Biochemist: The target is a carboxypeptidase regulatory-like domain-containing protein from Burkholderiales.

Target sequence: MDEVAAIKQLVTHYPLELEFARHAATKNEYVSDVKVIIKDHTNKTVLNATSDGPFMLVKLPQGRYAVSTERNGVSQQRAANVTPGQHERLLFLWPQ

Starting nanobody, numbered sequentially along the chain: EVQLVESGGGLVQAGGSLRLSCVASGITVSDSVLAWYRQPPGNERDWVATILATRTAYADSVKGRFTVSRDNAKNTLYLQMNSLEPEDTATYYCWDQLSKIWGQGTLVTVSS

The two are predicted to dock like this:
């Protein structure tokens, strides 16, 4: 199986990928159970979920979004610009 | 119709090894995000491992002991469990993240 081809097919169906990791001594390590809230440009909540593992693949209409995450009491916010046919990866990194 | 069928669970002594299998139908394992979860008796379901294309991720409690992999020709996901401990006793579930479908589970009991 061509792993590159499999990745391409997956990313073309999901314009947004959220990745969750923590800082560790030698390299970042993946984490789970991250609380995620995504709001559109009108501040309407369009996703409110806890991650099931270290990856969250999201389908949303074209537009700008605010992606808020929380883990162990530490919150972060990043902007996402969803464009059909493109794939954006947002890494959220916690100090521990 | 997406269907996931786990097998390979059983009784094993601490320090032993088991390999769990999850045969998929209705999806292609290489085109999805697949995971193993486990539910210890009387507890919540806990994330164990995820595979997305070539990327693998593990919970801290199993890192270095468990390996997730797949065989695309057999459309099967595997969990190789080494150095098993009594705390690994749980029902293990295969999960397809994209379809949100769970398998039926396979029981692993690790005796001391």
């Amino acid at each position: 199986m061509d792993e590159v081809a499999a990745i391409k097919q997956l990313v073309t169906h999901y314009p947004l990928e959220l990745e969750f990791a923590r800082h560790a001594a030698t390299k970042n390590e993946y984490v789970s159970d991250v609380k995620v809230i995504i709001k559109d440009h009108t501040n309407k909540t369009v996703l409110n979920a806890t991650s099931d593992g270290p990856f969250m693949l999201v389908k949303l209409p074209q537009g700008r979004y605010a992606v808020s995450t929380e883990r162990n009491g530490v919150s972060q916010q990043r902007a996402a610009n969803v464009t059909p046919g493109q794939h954006e990866r947002l890494l959220f990194l916690w100090p521990q | 119709e997406v269907q996931l069928v786990e097998s390979g669970g059983g009784l094993v002594q601490a320090g032993g090894s088991l390999r769990l299998s999850c045969v998929a139908s209705g999806i292609t394992v290489s085109d999805s995000v697949l995971a193993w979860y486990r539910q210890p008796p009387g507890n919540e379901r806990d994330w164990v491992a995820t595979i997305l294309a070539t990327r693998t991720a593990y919970a801290d409690s199993v890192k270095g002991r468990f390996t997730v992999s797949r065989d695309n020709a057999k459309n099967t996901l595997y969990l190789q469990m080494n150095s098993l401990e009594p705390e690994d006793t749980a029902t293990y579930y295969c999960w397809d993240q994209l379809s949100k479908i769970w398998g039926q589970g396979t029981l692993v009991t690790v005796s001391s």

Structural biologist: All structures and effects of sequence changes discussed here are computed predictions rather than measurements.

Biochemist: The first trial is A53I/T54N, in CDR2. What happens?

Structural biologist: Predicted binding is reduced. Ile53 keeps alanine's contact with the target's helical Ile7 and adds Leu10, but Asn54 only grazes target Glu3, where threonine rested. The binder's Trp47 and Thr50 also lose loop contacts, so the gain on the helix may cost fit elsewhere. The starting design remains the parent sequence.

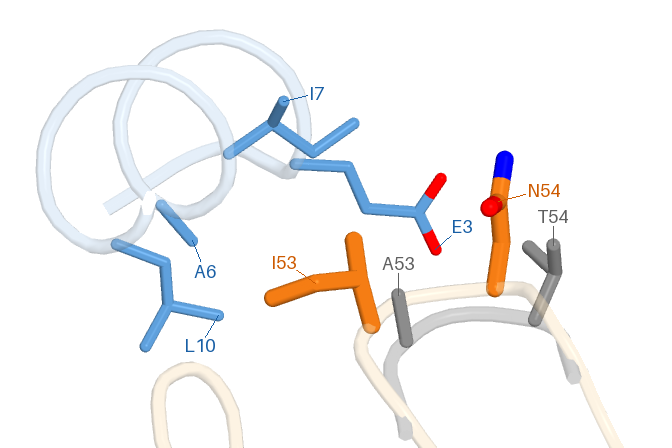
A53I/T54N near target Glu3, Ile7 and Leu10, with old side chains gray, new ones orange and target residues blue. Throughout, dashed lines are the polar contacts of just the one model drawn; the text follows the consensus of the predictions, so the two can differ.

Biochemist: What about L52R, also in CDR2?

Structural biologist: Predicted affinity falls sharply. Leu52 lies against the target's Leu10 and Phe55, and with arginine the complex cannot be modelled reliably. A charge may be hard to accommodate on that hydrophobic patch in this sequence.

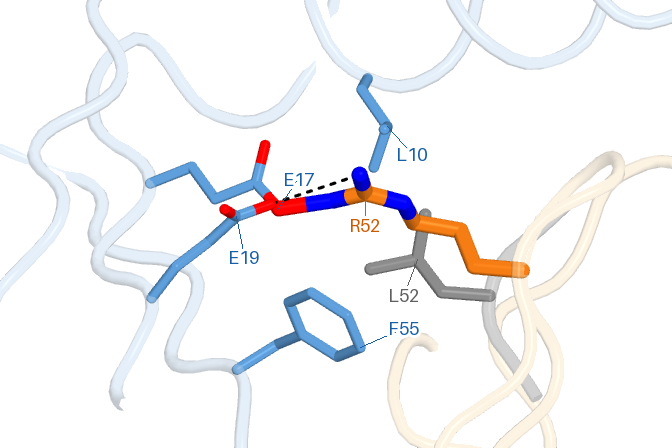
L52R with target Leu10, Glu17, Glu19 and Phe55.

Biochemist: And Q97M/L98N in CDR3?

Structural biologist: That is predicted to bind far more weakly, with no dependable placement. Gln97 hydrogen-bonds to the backbone of target Phe55, which methionine's side chain cannot replicate, and Leu98 gives target Tyr14 a nonpolar partner. Either loss could be responsible.

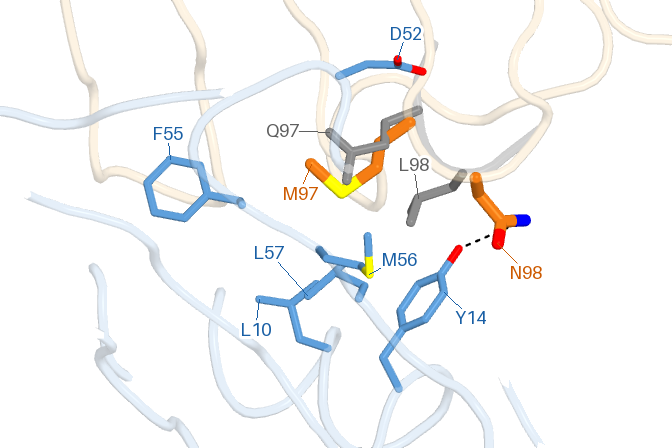
Q97M/L98N with target Tyr14, Asp52, Phe55 and Leu57.

Biochemist: How does T54D/W95F fare, spanning CDR2 and CDR3?

Structural biologist: Predicted binding is improved, making this the parent sequence. Phe95 sits against target Asp52 as tryptophan did, while Asp54 hardly reaches target Glu3. The binder's Gln97 now meets Asp52 too, and its Lys100 forms a salt bridge there. The smaller ring may let CDR3 settle closer, though the two changes aren't separated.

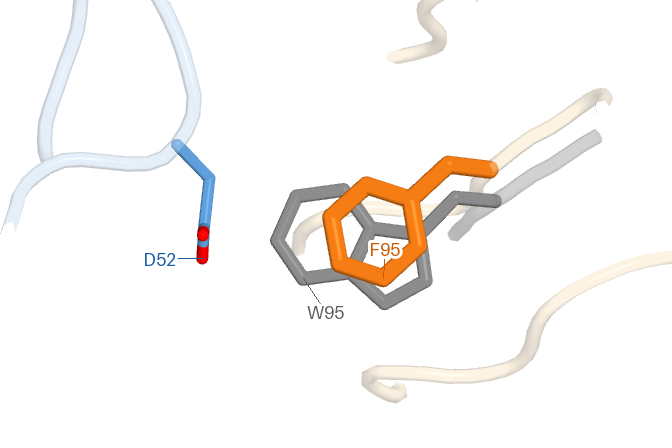
W95F beside target Asp52.

Biochemist: Next is V33Y/Y58F, in CDR1 and CDR2.

Structural biologist: This is expected to hurt badly, and the binding mode becomes uncertain. Val33 touches target Leu57, where tyrosine may be too bulky. Tyr58 has no consistent target contact, but its replacement could still matter.

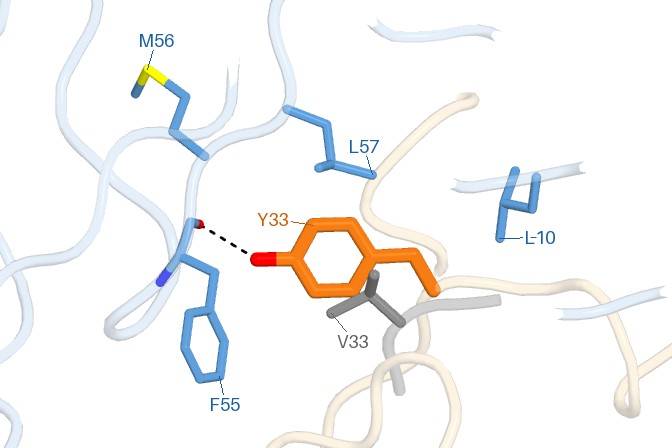
V33Y with target Leu10, Phe55 and Leu57.

Biochemist: What does D54E/R55N do to CDR2?

Structural biologist: It is predicted to weaken binding greatly, leaving no trustworthy arrangement. Asp54 only brushes the target, whereas Arg55 forms salt bridges with Glu17 and Glu19 on a target strand. Neutral asparagine cannot, which makes it the likelier cause.

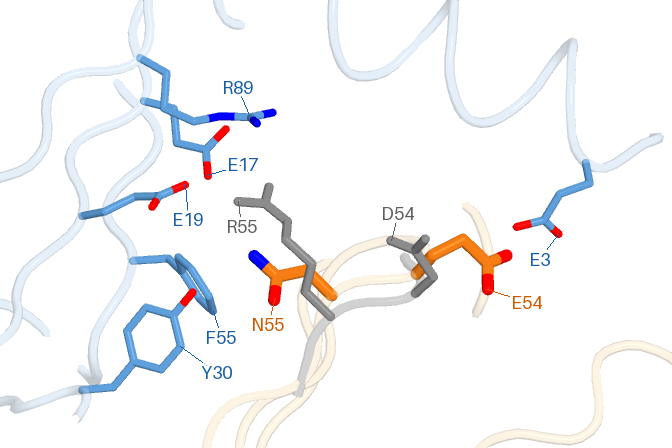
D54E/R55N with target Glu3, Glu17, Glu19 and Arg89.

Biochemist: And L52R on the parent sequence carrying Asp54 and Phe95?

Structural biologist: Predicted affinity falls. Arg52 keeps leucine's contact with target Phe55 and pairs with Glu17, but the binder's Arg55 loses its own bridge to Glu17, so the salt bridge is merely traded. The binder's Val33 and Phe95 also lose contacts.

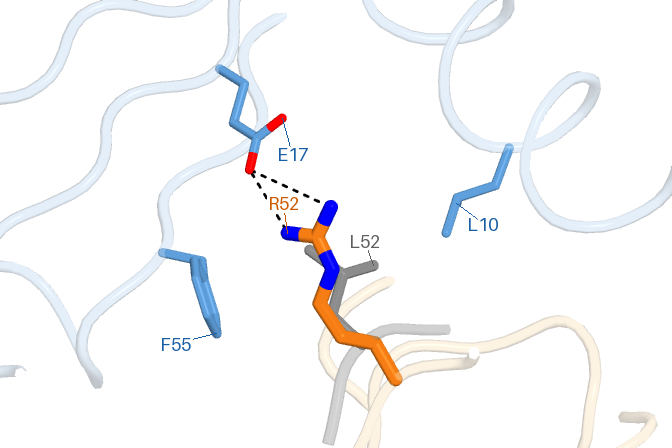
L52R with target Leu10, Glu17 and Phe55.

Biochemist: What about S30Y in CDR1?

Structural biologist: It is predicted to bind more tightly and is carried forward. Serine scarcely reaches target Ala6. Tyrosine lies against Glu3 and Ala6 and hydrogen-bonds to the backbone of Met1. A long ring with a polar tip seems well suited to the start of this helix.

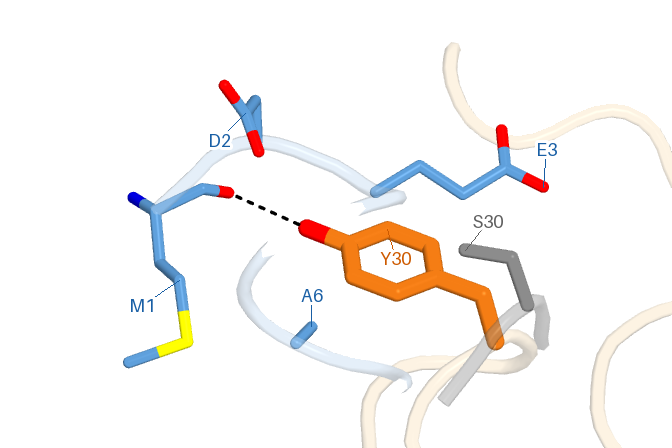
S30Y with target Met1, Asp2, Glu3 and Ala6.

Biochemist: With that tyrosine in place, how does L52R do?

Structural biologist: Predicted binding is greatly reduced. Leucine's contacts with target Phe55 and Leu57 disappear. Arg52 again takes Glu17 from the binder's Arg55, and it sits near the target's like-charged Arg89. The binder's Tyr30 also loses Ala6, and gains elsewhere apparently don't compensate.

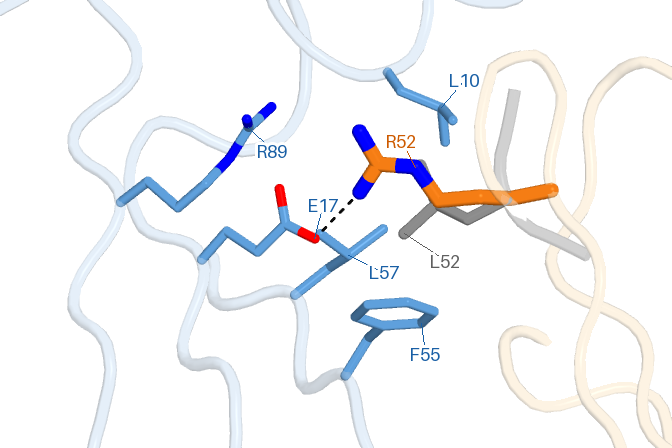
L52R with target Glu17, Phe55, Leu57 and Arg89.

Biochemist: And the charge reversal R55E?

Structural biologist: Predicted affinity drops steeply, with no reliable structure for the complex. Glutamate would face the target's Glu17 and Glu19, presumably turning two salt bridges into repulsion. As a lone change, it shows that the predictions favor arginine despite nearby target Arg89.

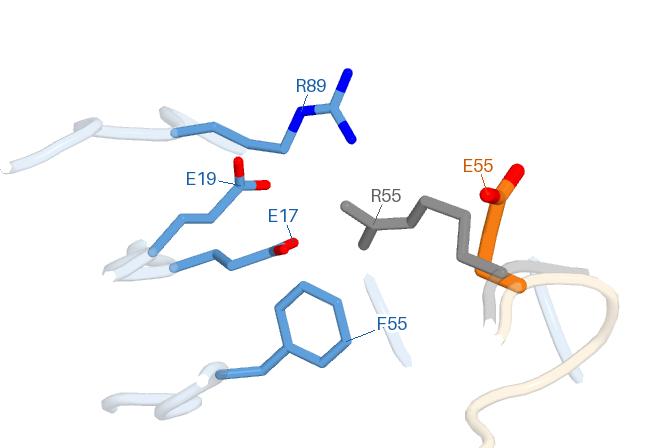
R55E laid onto the earlier design's pose, with target Glu17, Glu19 and Arg89.

Biochemist: What comes of Y30W/T50I, in CDR1 and CDR2?

Structural biologist: The pair is predicted to weaken binding severely, and the nanobody's position is unresolved. Tryptophan lacks the hydroxyl that probably makes tyrosine's hydrogen bond to target Met1, and isoleucine adds bulk where Thr50 meets target Phe55. Either could disturb the fit.

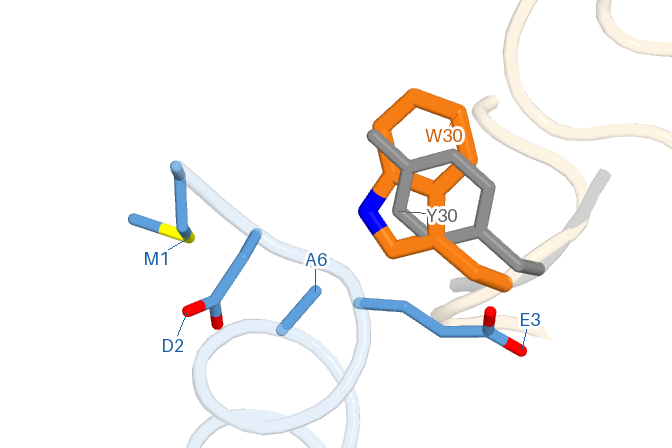
Y30W with target Met1, Glu3 and Ala6.

Biochemist: Then D31E/R55S, in the same two loops?

Structural biologist: That is expected to hurt a great deal, again without a credible placement. Asp31 only skims target Ala6 and Leu10. Serine at 55 has neither the reach nor the charge for the target's two glutamates, consistent with the other arginine replacements.

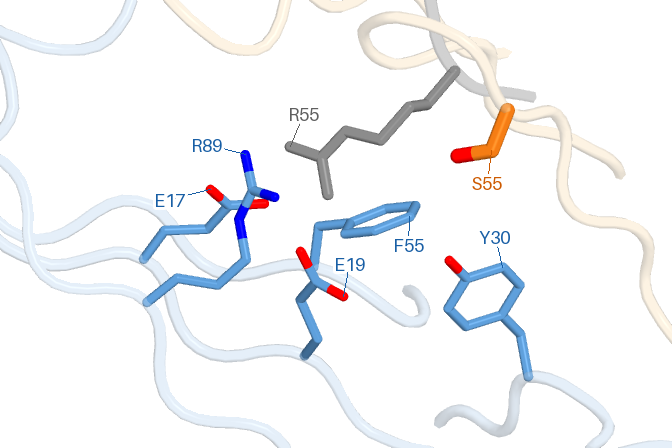
R55S with target Glu17, Glu19 and Arg89.

Biochemist: How about Y30P/L98V, in CDR1 and CDR3?

Structural biologist: The design is predicted to bind more weakly. Pro30 keeps target Ala6 but gives up Glu3 and the Met1 hydrogen bond. Val98 hardly reaches target Tyr14, whereas leucine covered both Tyr14 and Leu57. Both side chains look too short.

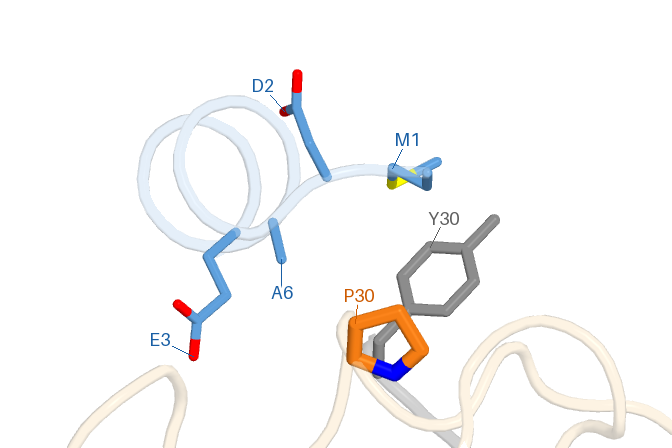
Y30P with target Met1, Glu3 and Ala6.

Biochemist: And S32N/L52A, in CDR1 and CDR2?

Structural biologist: Predicted binding is much reduced, and no convincing complex emerges. Alanine removes most of the side chain that touched target Phe55 and Leu57. The binder's Ser32 only grazes target Leu10, but asparagine might crowd it.

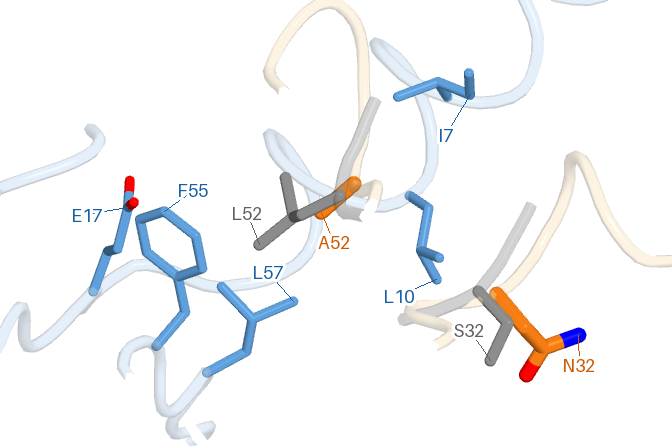
S32N/L52A with target Leu10, Phe55 and Leu57.

Biochemist: What does D31G/S32L do within CDR1?

Structural biologist: Predicted affinity falls a long way, and the binding mode is unclear. Both original residues make only glancing contact with the target helix, so lost contacts explain little. Glycine may loosen the loop, or leucine may not fit.

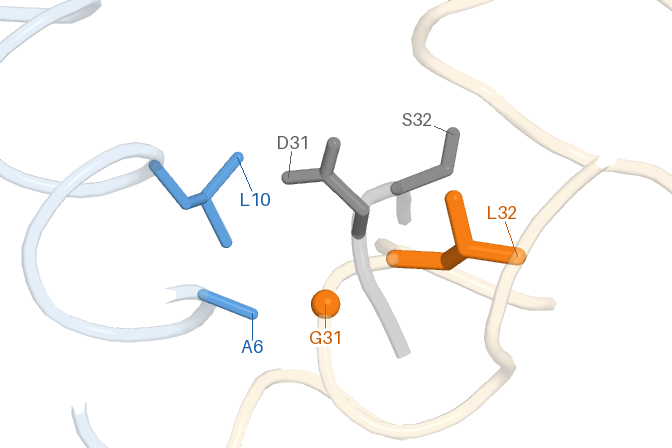
D31G/S32L with target Ala6 and Leu10.

Biochemist: What about A57F in CDR2?

Structural biologist: It is predicted to weaken binding markedly. Phenylalanine keeps alanine's contacts with the target's Tyr30 and Phe55 and adds Pro54, while the binder's Leu52 loses target Leu57. The ring may shift CDR2, though the contacts don't account for so large a drop.

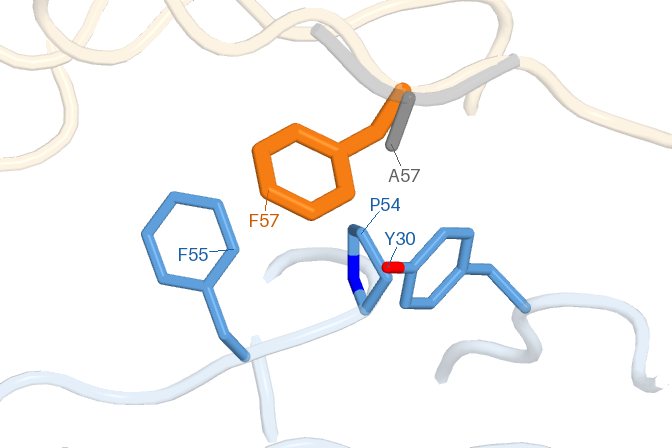
A57F with target Tyr30, Pro54 and Phe55.

Biochemist: And D54G/S99N, in CDR2 and CDR3?

Structural biologist: This is expected to help, and it becomes the parent sequence. Neither position touches the target consistently, before or after, and the only gain is the binder's Asp31 settling against target Ala6. Glycine might ease the CDR2 turn or remove charge near an acidic surface, but the cause is unclear.

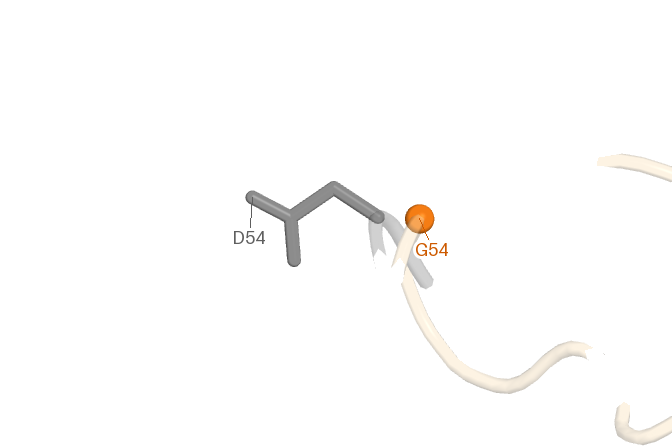
D54G, with no target residue close enough to be drawn.

Biochemist: What happens with L52R/A53P in CDR2?

Structural biologist: Predicted affinity rises, and both changes are kept. Arg52 leaves target Phe55 and Leu57 to lie along Leu10 and pair with Glu17, still near Arg89. This time the binder's Arg55 keeps both salt bridges, and it gains a hydrogen bond to target Tyr30. Pro53 covers target Ala6, Ile7 and Leu10, where alanine just brushed Ile7, although the binder's Arg70 and Asn72 lose their links to Glu3.

Proline may shape the loop so both arginines fit. However, Gly54 and Asn99 were also absent from the earlier L52R trials, so proline cannot take sole credit.

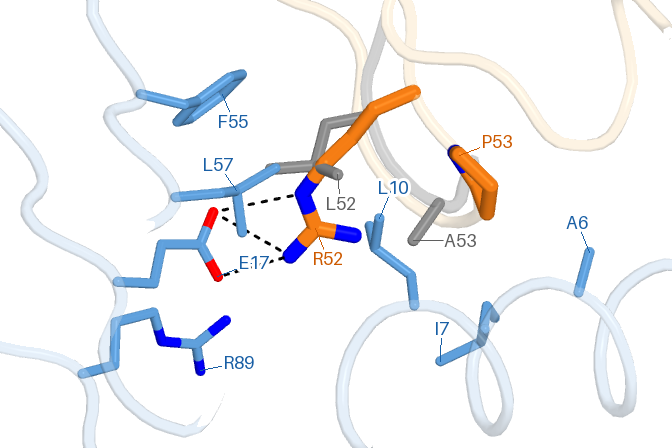
L52R/A53P with target Ala6, Ile7, Leu10, Glu17 and Arg89.

Biochemist: Which design is best overall?

Structural biologist: That one, carrying S30Y/L52R/A53P/T54G/W95F/S99N. It is predicted to bind far more tightly than the start, and its interface is modelled with confidence.

Final sequence: EVQLVESGGGLVQAGGSLRLSCVASGITVYDSVLAWYRQPPGNERDWVATIRPGRTAYADSVKGRFTVSRDNAKNTLYLQMNSLEPEDTATYYCFDQLNKIWGQGTLVTVSS

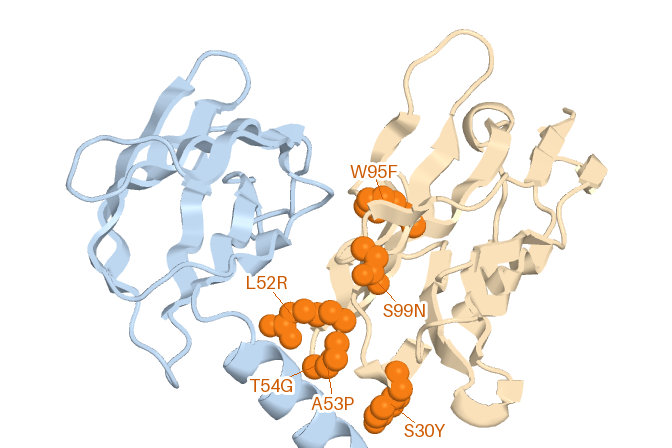
The final complex, with the target pale blue, the binder pale orange and side chains that differ from the start as orange spheres.

Biochemist: So what does this target want from a binder?

Structural biologist: The predictions favor a long, positive side chain at binder position 55, facing target Glu17 and Glu19. On the target helix, they favor tyrosine at 30, offering a ring and a backbone hydrogen bond, and compact, nonpolar proline at 53. Position 52 suits leucine, or arginine when accompanied by Pro53 and Gly54, where it shares Glu17 with Arg55.

In CDR3, the favored design surrounds target Asp52 with aromatic Phe95, polar Gln97 and positive Lys100, while Gln97 also bonds to the backbone of target Phe55 and hydrophobic Leu98 covers Tyr14 and Leu57. From the framework, Trp47 rests on target Gly53 and Pro54, and Asp60 pairs with target Arg22.

The predictions argue against losing the charge at 55, putting a large ring at 57, or introducing Arg52 without supporting changes. Less certainly, since those changes came in pairs, they disfavor enlarging binder residues 32, 33 and 50 or shortening 98.